The target was a type II toxin-antitoxin system HicB family antitoxin from Bacillota.

Target sequence: MKENYIYPAIFSKGEEGETEIRFVDFPDILTYSETDDIDDVVRTAQDILALTIMDYEAENRELPKPSSDIKGAAYIHIWMPYFRNNIKEIYVKKTVTIPQWLDILAKGKKVNFSAAMVRGIKEELGIENR

Starting minibinder sequence: SEEELERIEERKRELAKEFFEKFLDPEEAEEAAKENPKAYMAMMYQAAKIFSPEMREFLAEQPIVQEYVELNKRAIEILQ

This is the structural model for those sequences.
């Protein structure tokens, strides 16, 4: 099992003080850092990249080959064993401000696991379960 | 170009607000749109993908999400 991954990211400053983080090889990664502190930006990039790789692994999807020679890119390295052991904690930090979208999943009648997912996230946030 | 990038980012904000109106209660949609619509959309999208393969497929079929991703891809090309 591969443990180390490196992918190029492009950082750009938004109008509201945020830093947008884009990955050339994953154009559907949608993330930002609320600050322009490089430590926050790099940590955010690492967290979302790790979550994306886990999504690919869970679905047995082939990861794109990392692009190289991207002008102005920061090359983001992650060591996946750390993130696999901490996935819920990392995810909770990223989603603490949107708990109500979970009700949409439960009401959509997609699958019963939506209710289990809502319970799991509420437990991580310290919100009491029913 | 700089002008094209600005138009792309404004369209992405509009798409994020449309996404909230479609999937959130009106009060929540208004709050999400005020804070940071692109960041809020990013959190919702990634959270759904990680916890629900079925939701990942559902979102990938949404025209709002498809346009958002294509604009982001174009922005990446400009920023290189």
């Amino acid at each position: 099992m591969k443990e180390n991954y490196i992918y190029p990211a492009i950082f750009s400053k938004g109008e509201e003080g945020e830093t947008e983080i884009r990955f050339v090889d994953f154009p559907d990664i949608l993330t930002y850092s609320e600050t322009d502190d490089i430590d926050d930006v790099v940590r955010t990039a690492q967290d979302i990249l790790a979550l994306t790789i886990m999504d690919y692994e869970a679905e047995n999807r082939e990861l794109p080959k990392p692009s190289s020679d991207i002008k102005g890119a920061a090359y983001i390295h992650i060591w996946m064993p750390y993130f696999r052991n901490n996935i819920k904690e990392i995810y909770v930090k990223k989603t603490v401000t949107i708990p109500q979208w979970l009700d949409i999943l439960a009401k959509g009648k997609k699958v019963n696991f939506s209710a289990a997912m809502v319970r799991g996230i509420k437990e991580e946030l310290g919100i009491e379960n029913r | 170009s700089e002008e094209e990038l600005e138009r792309i980012e404004e369209r992405k904000r509009e798409l994020a607000k449309e996404f909230f109106e479609k999937f959130l209660d009106p009060e929540e949609a208004e709050e999400a749109a005020k804070e940071n619509p692109k960041a809020y959309m990013a959190m919702m999208y990634q959270a759904a993908k990680i916890f629900s393969p079925e939701m990942r497929e559902f979102l990938a079929e949404q025209p709002i999400v498809q346009e958002y991703v294509e604009l982001n891809k174009r922005a990446i090309e400009i920023l290189q």

All structures here were modelled, and every binding outcome is a prediction rather than a measurement.

## Round 1: Met41

With phenylalanine in place of the binder's Met41, we saw tighter predicted binding. Methionine had made no steady contact, and the new ring only grazed target Leu30. The pose shifted, however: binder Ala42 gained target Tyr32, while binder Lys38 and Asn72 lost polar links to target Glu20 and Arg22. The benefit may have come from this repositioning. The variant became the template, the design on which further mutations were made.

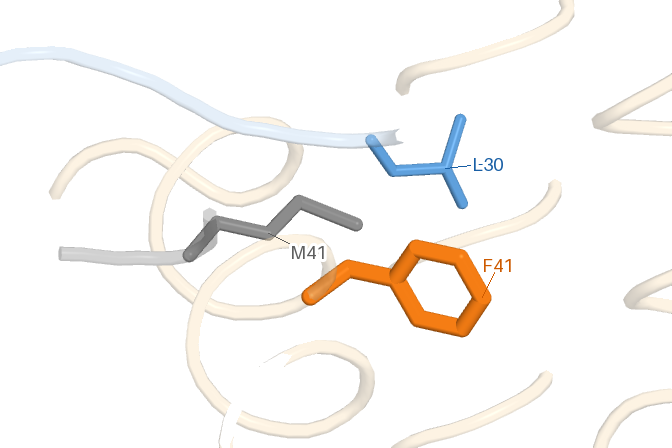
Phenylalanine (orange) in place of Met41 (gray), with target Leu30 (blue). The close-ups each come from a single predicted structure, whose polar contacts are dashed; the text follows the consensus of the predictions, so the two can differ.

## Round 2: Tyr40

Arginine in place of Tyr40 was predicted to leave the binder holding on less tightly than the template. Tyrosine had brushed target Trp101, whereas arginine found no steady partner, and the pose moved. A charge may have suited this greasy neighborhood less than a ring did.

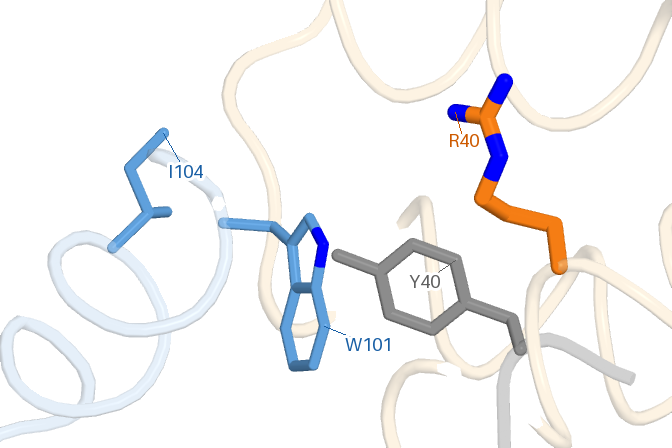
Arginine in place of Tyr40, with target Trp101 and Ile104.

## Round 3: Tyr45 and Phe58

Carrying glutamate in place of Tyr45 and histidine in place of Phe58, the modelled complex appeared far less stable than the template. No reliable pose emerged. Tyr45 had rested on target Leu30 while Phe58 had no steady contact, making the lost tyrosine the likelier cause, though neither mutation was tested alone.

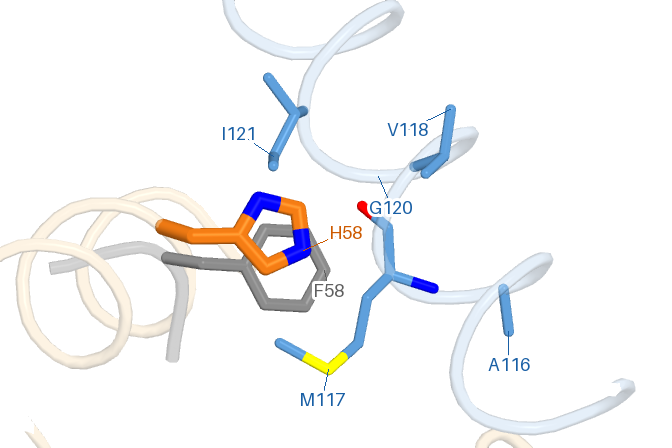
Histidine in place of Phe58, overlaid on the template's pose, with target Ala116, Met117 and Ile121.

## Round 4: Phe58 and Lys73

Introducing tryptophan in place of Phe58 and tyrosine in place of Lys73 gave looser predicted binding. Tryptophan reached target Leu102 and Leu105, tyrosine kept lysine's contact with target Pro27, and binder Asn72 regained a hydrogen bond to target Arg22. These gains did not explain the decline.

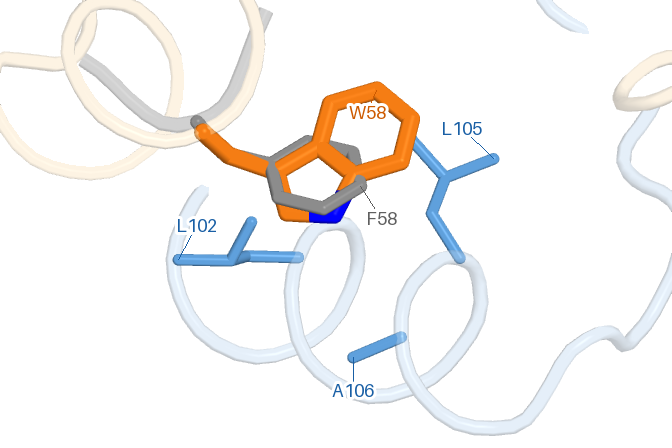
Tryptophan in place of Phe58, with the old binder overlaid on the new pose beside target Leu102, Leu105 and Ala106.

## Round 5: Ala42

Valine in place of Ala42 was predicted to leave binding about as tight as before. The larger side chain added target Thr31 to alanine's contacts with Leu30 and Tyr32, and the shifted pose brought new hydrogen bonds elsewhere. There seemed to be room for valine but no reward, so the template kept alanine.

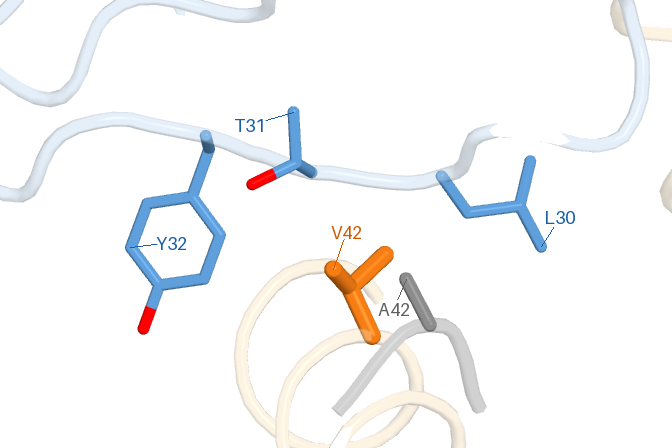
Valine in place of Ala42, with target Leu30, Thr31 and Tyr32.

## Round 6: Ala39 and Ile50

With lysine in place of Ala39 and leucine in place of Ile50, the modelled complex appeared more stable than the template. Lysine kept alanine's contact with target Tyr32, lay against Glu18 and formed a salt bridge with Glu34, a sensible match for these acidic loops. Leucine retained target Tyr91 and added hydrophobic contact with Leu51. Either could have helped, and both were carried forward.

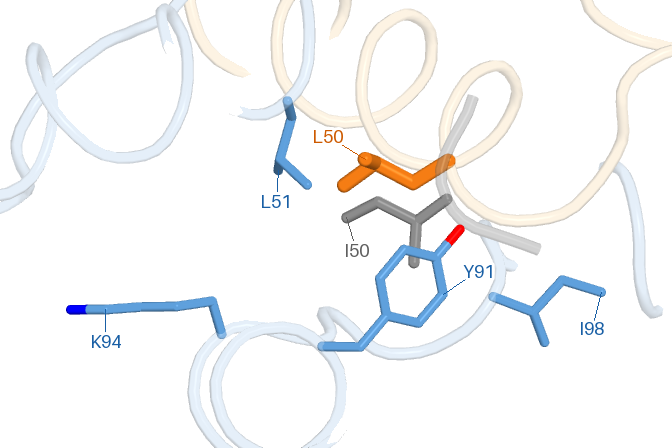
Leucine in place of Ile50, with target Leu51, Tyr91, Lys94 and Ile98.

## Round 7: Met55

Arginine in place of Met55 brought looser predicted binding than the new template. Methionine had only skimmed target Leu102, while arginine leaned on target Leu125 and hydrogen-bonded to its backbone. But the pose shifted and binder Met44 lost target Trp101, a cost that may have outweighed the new bond.

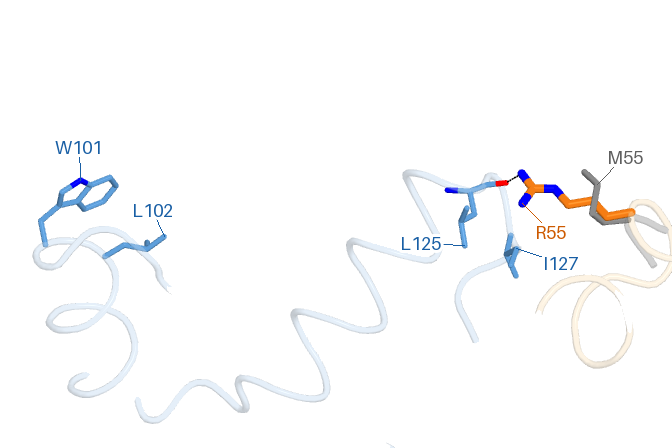
Arginine in place of Met55, with target Trp101, Leu102, Leu125 and Ile127.

## Round 8: Glu28 and Leu50

Glutamine in place of Glu28 and glutamate in place of Leu50 were predicted to leave a far weaker grip. Glutamine firmed up a faint contact with target Ile104. At position 50, leucine's packing against target Leu51 and Tyr91 gave way to glancing contact with Ile48 and Leu51. Putting a charge into this hydrophobic patch was probably the larger problem.

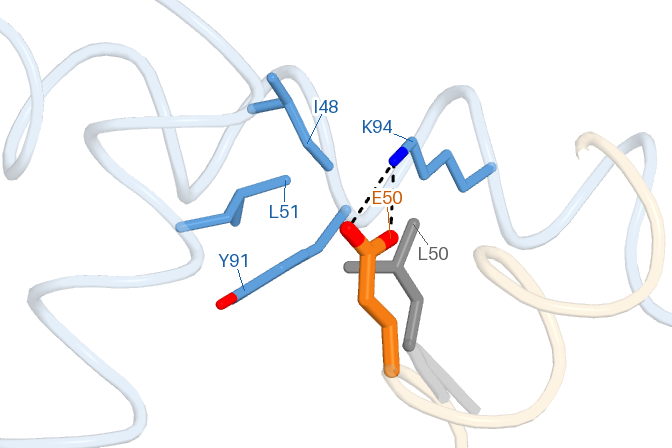
Glutamate in place of Leu50, with target Ile48, Leu51, Tyr91 and Lys94.

## Round 9: Arg13, Lys39 and Tyr68

Carrying lysine in place of Arg13, alanine in place of Lys39 and phenylalanine in place of Tyr68, the modelled complex looked far less stable. Position 13 kept its salt bridge to target Glu15, and position 68 stayed on target Leu30. Alanine, however, gave up target Glu18 and Glu34, and in the shifted pose binder Phe41 lost target Leu30. Those losses plausibly contributed, though no mutation was isolated.

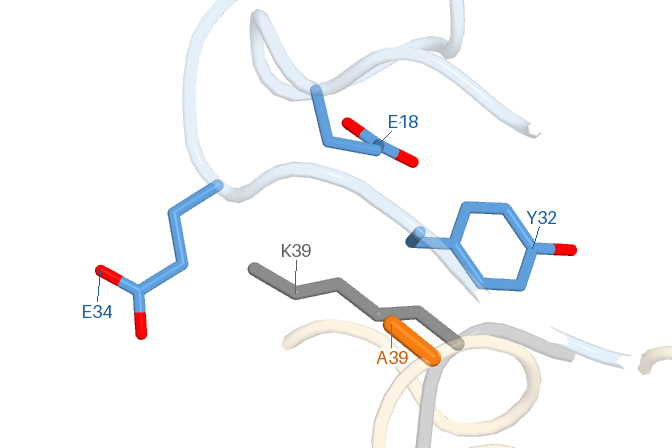
Alanine in place of Lys39, with target Glu18, Tyr32 and Glu34.

## Round 10: Ala48

With arginine in place of Ala48, we saw far looser predicted binding. Alanine had made no steady target contact, yet this mutation alone left no trustworthy pose. A long, charged side chain may not have fitted here, either against the target or within the binder's own fold.

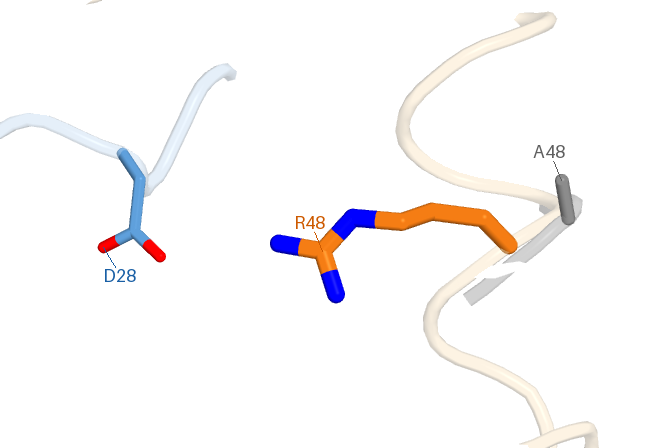
Arginine in place of Ala48, overlaid on the template's pose, with target Asp28.

## Round 11: Ala60 and Asn72

Glutamine in place of both Ala60 and Asn72 was predicted to leave the binder bound more tightly. Position 60 had no steady contact before or after. Position 72 stayed on target Leu30, but traded a hydrogen bond to the target's Pro27 backbone for one to Glu20 and settled against Arg22. Binder Phe58 and Leu79 also gained target Val111 and Arg22, respectively. The longer reach at 72 seemed the likelier explanation, and both mutations entered the template.

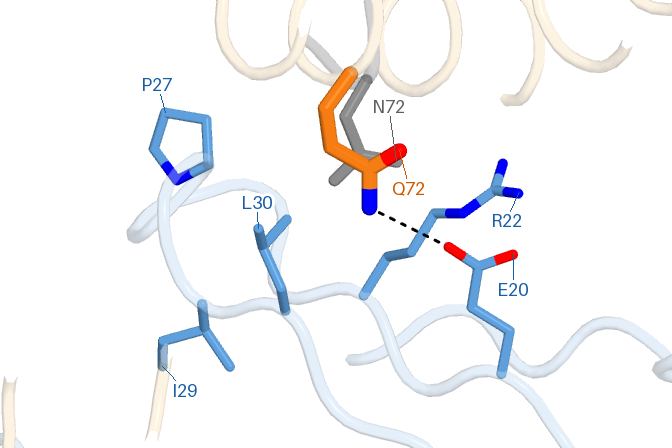
Glutamine in place of Asn72, with target Glu20, Arg22, Pro27 and Leu30.

## Round 12: Met44, Lys49 and Leu50

Carrying isoleucine in place of Met44, threonine in place of Lys49 and isoleucine in place of Leu50, the modelled complex appeared about as stable as the template. Position 44 lost target Trp101 and only grazed Leu105, position 49 lost its salt bridge and hydrogen bond to target Asp28, and position 50 swapped target Tyr91 for Ile48. Gains elsewhere, including a hydrogen bond from binder Gln46 to target Thr31, may have compensated. The template stayed unchanged.

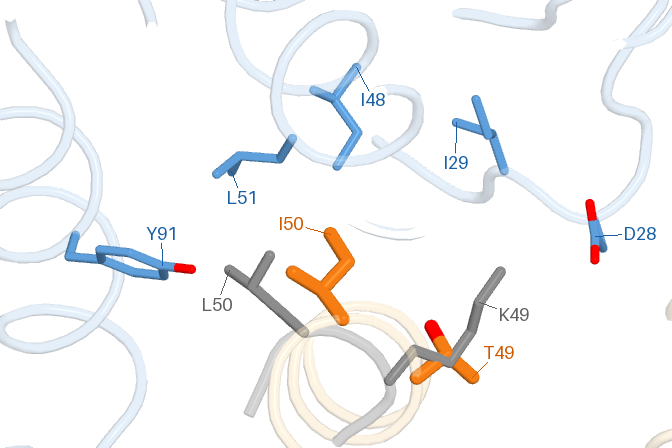
Isoleucine in place of Leu50 and threonine in place of Lys49, with target Asp28, Ile48, Leu51 and Tyr91.

## Round 13: Met44 and Tyr45

Introducing leucine in place of Met44 and arginine in place of Tyr45 gave far looser predicted binding. Methionine had lain against target Trp101 and Leu105, and tyrosine against target Leu30, but the variant had no dependable pose to compare. As in round 3, a charged residue had replaced the ring at 45, suggesting a shared cause.

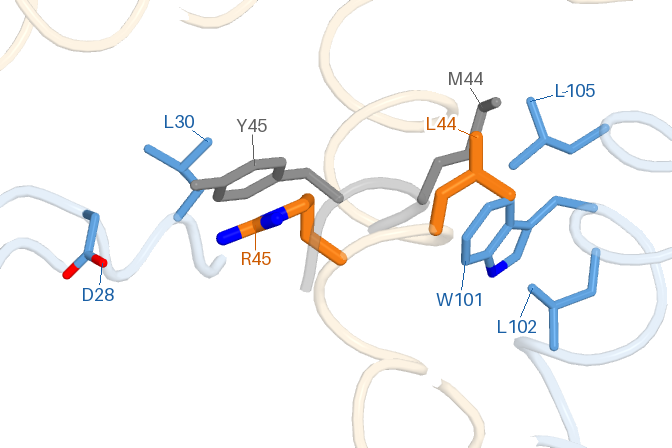
Arginine in place of Tyr45 and leucine in place of Met44, overlaid on the template's pose, with target Leu30, Trp101 and Leu105.

## Round 14: Pro53 and Met55

Aspartate in place of Pro53 and isoleucine in place of Met55 were predicted to leave binding far weaker. Position 53 made no steady contact either way. Methionine by now nestled against target Leu105 and Phe113, and the shorter, branched isoleucine lost both. Binder Phe58 and Gln72 also lost target Val111 and Glu20. Lost packing may explain the drop, although removing proline could also have altered the backbone.

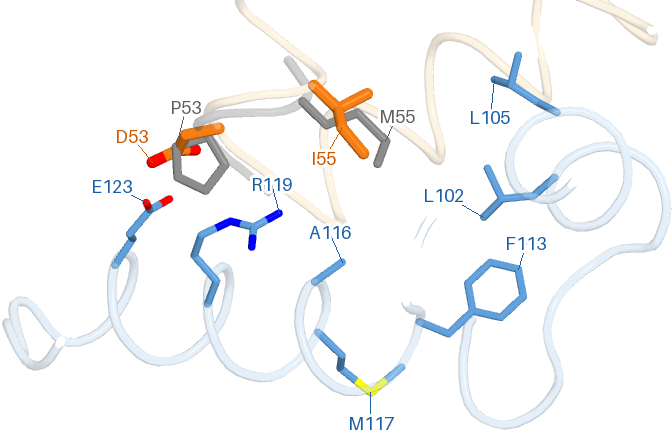
Isoleucine in place of Met55 and aspartate in place of Pro53, with target Leu102, Leu105 and Phe113.

## Round 15: Gln46, Leu50 and Ile76

With methionine in place of Gln46, valine in place of Leu50 and leucine in place of Ile76, the modelled complex appeared less stable. Methionine added target Ile29 and Ile48 to Leu30, and position 76 kept target Arg22, Val24 and Pro27. The smaller valine lost target Leu51, however, and binder Gln72's hydrogen bond to target Glu20 was among the losses elsewhere. Together these may have outweighed the gains.

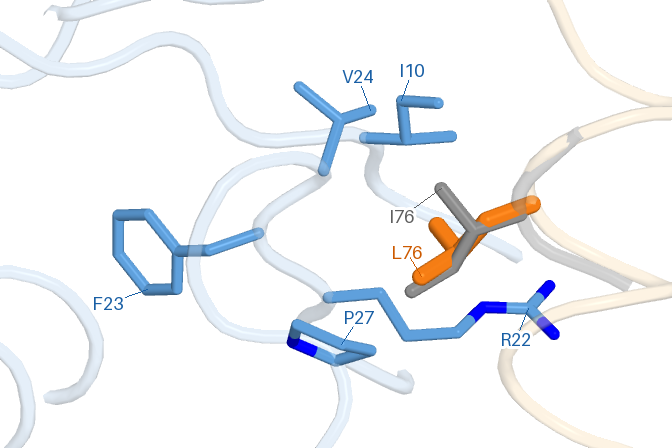
Leucine in place of Ile76, with target Arg22, Val24 and Pro27.

## Round 16: Met44, Phe58 and Val69

With leucine in place of Met44, threonine in place of Phe58 and isoleucine in place of Val69, we saw tighter predicted binding. Leucine held target Trp101 but not Leu105, and threonine gave up target Val111 and Phe113 for a light touch on Leu105. Isoleucine settled onto target Asp28 and Leu30, where valine had just brushed Asp28. That extra packing may have helped, but credit could not be divided. All three joined the template.

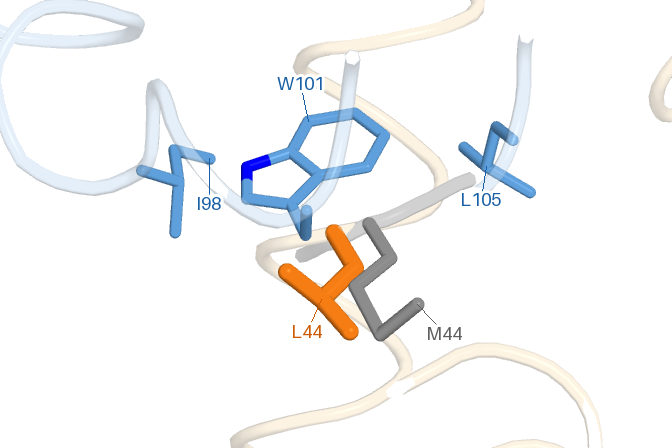
Leucine in place of Met44, with target Ile98, Trp101 and Leu105.

## Round 17: Tyr45 and Lys49

Arginine in place of Tyr45 and serine in place of Lys49 were predicted to leave the binder far less tightly bound. Tyrosine had covered target Leu30 and lysine had paired with target Asp28, and without them no credible pose formed. Since round 12 had tolerated losing that salt bridge, suspicion again fell on position 45.

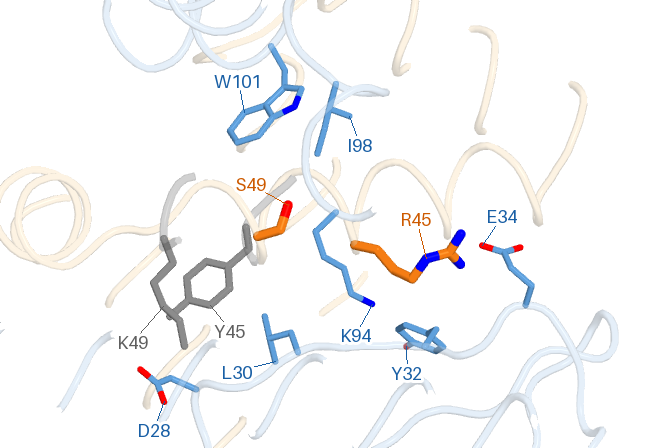
Arginine in place of Tyr45 and serine in place of Lys49, overlaid on the template's pose, with target Asp28, Leu30 and Tyr32.

## What the target wanted

The best design came from round 16, with a confidently modelled interface and far better predicted binding than the start. It carried Lys39, Phe41, Leu44, Leu50, Thr58, Gln60, Ile69 and Gln72.

Final sequence: SEEELERIEERKRELAKEFFEKFLDPEEAEEAAKENPKKYFAMLYQAAKLFSPEMRETLQEQPIVQEYIELQKRAIEILQ

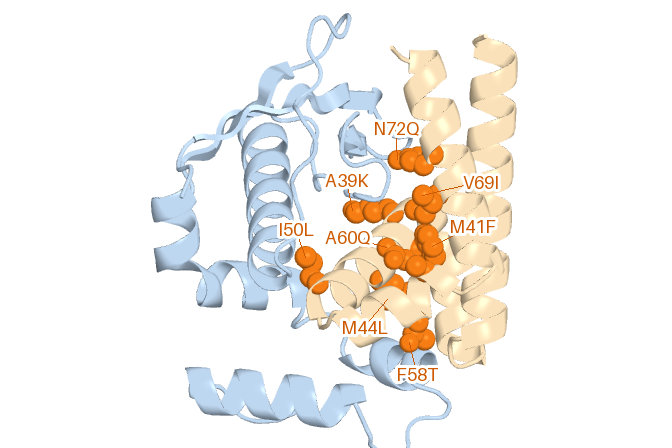
The final complex, with the target pale blue, the binder pale orange and side chains changed from the start as orange spheres.

The predictions favored surrounding target Leu30 with aromatic and aliphatic side chains: binder Phe41, Ala42, Tyr45, Tyr68 and Ile69. They also favored nonpolar residues against the target's helices, with binder Leu44 and Ala48 on Trp101, binder Leu50 on Leu51, binder Phe51 on Leu102 and Met117, and the long, flexible binder Met55 on Leu105 and Phe113.

Around these patches, they favored polar side chains with reach: binder Lys39 for target Glu34, and binder Gln72 for target Glu20 and Arg22. Binder Lys49 paired with target Asp28 but seemed more replaceable.

The predictions argued against arginine at binder positions 40, 48 and 55, and probably against glutamate at 50. Every variant with a charge replacing Tyr45 lacked a reliable pose, though each carried a second mutation. Extra bulk at 42 or 58 brought no evident benefit, so added contacts alone were a poor guide to predicted binding.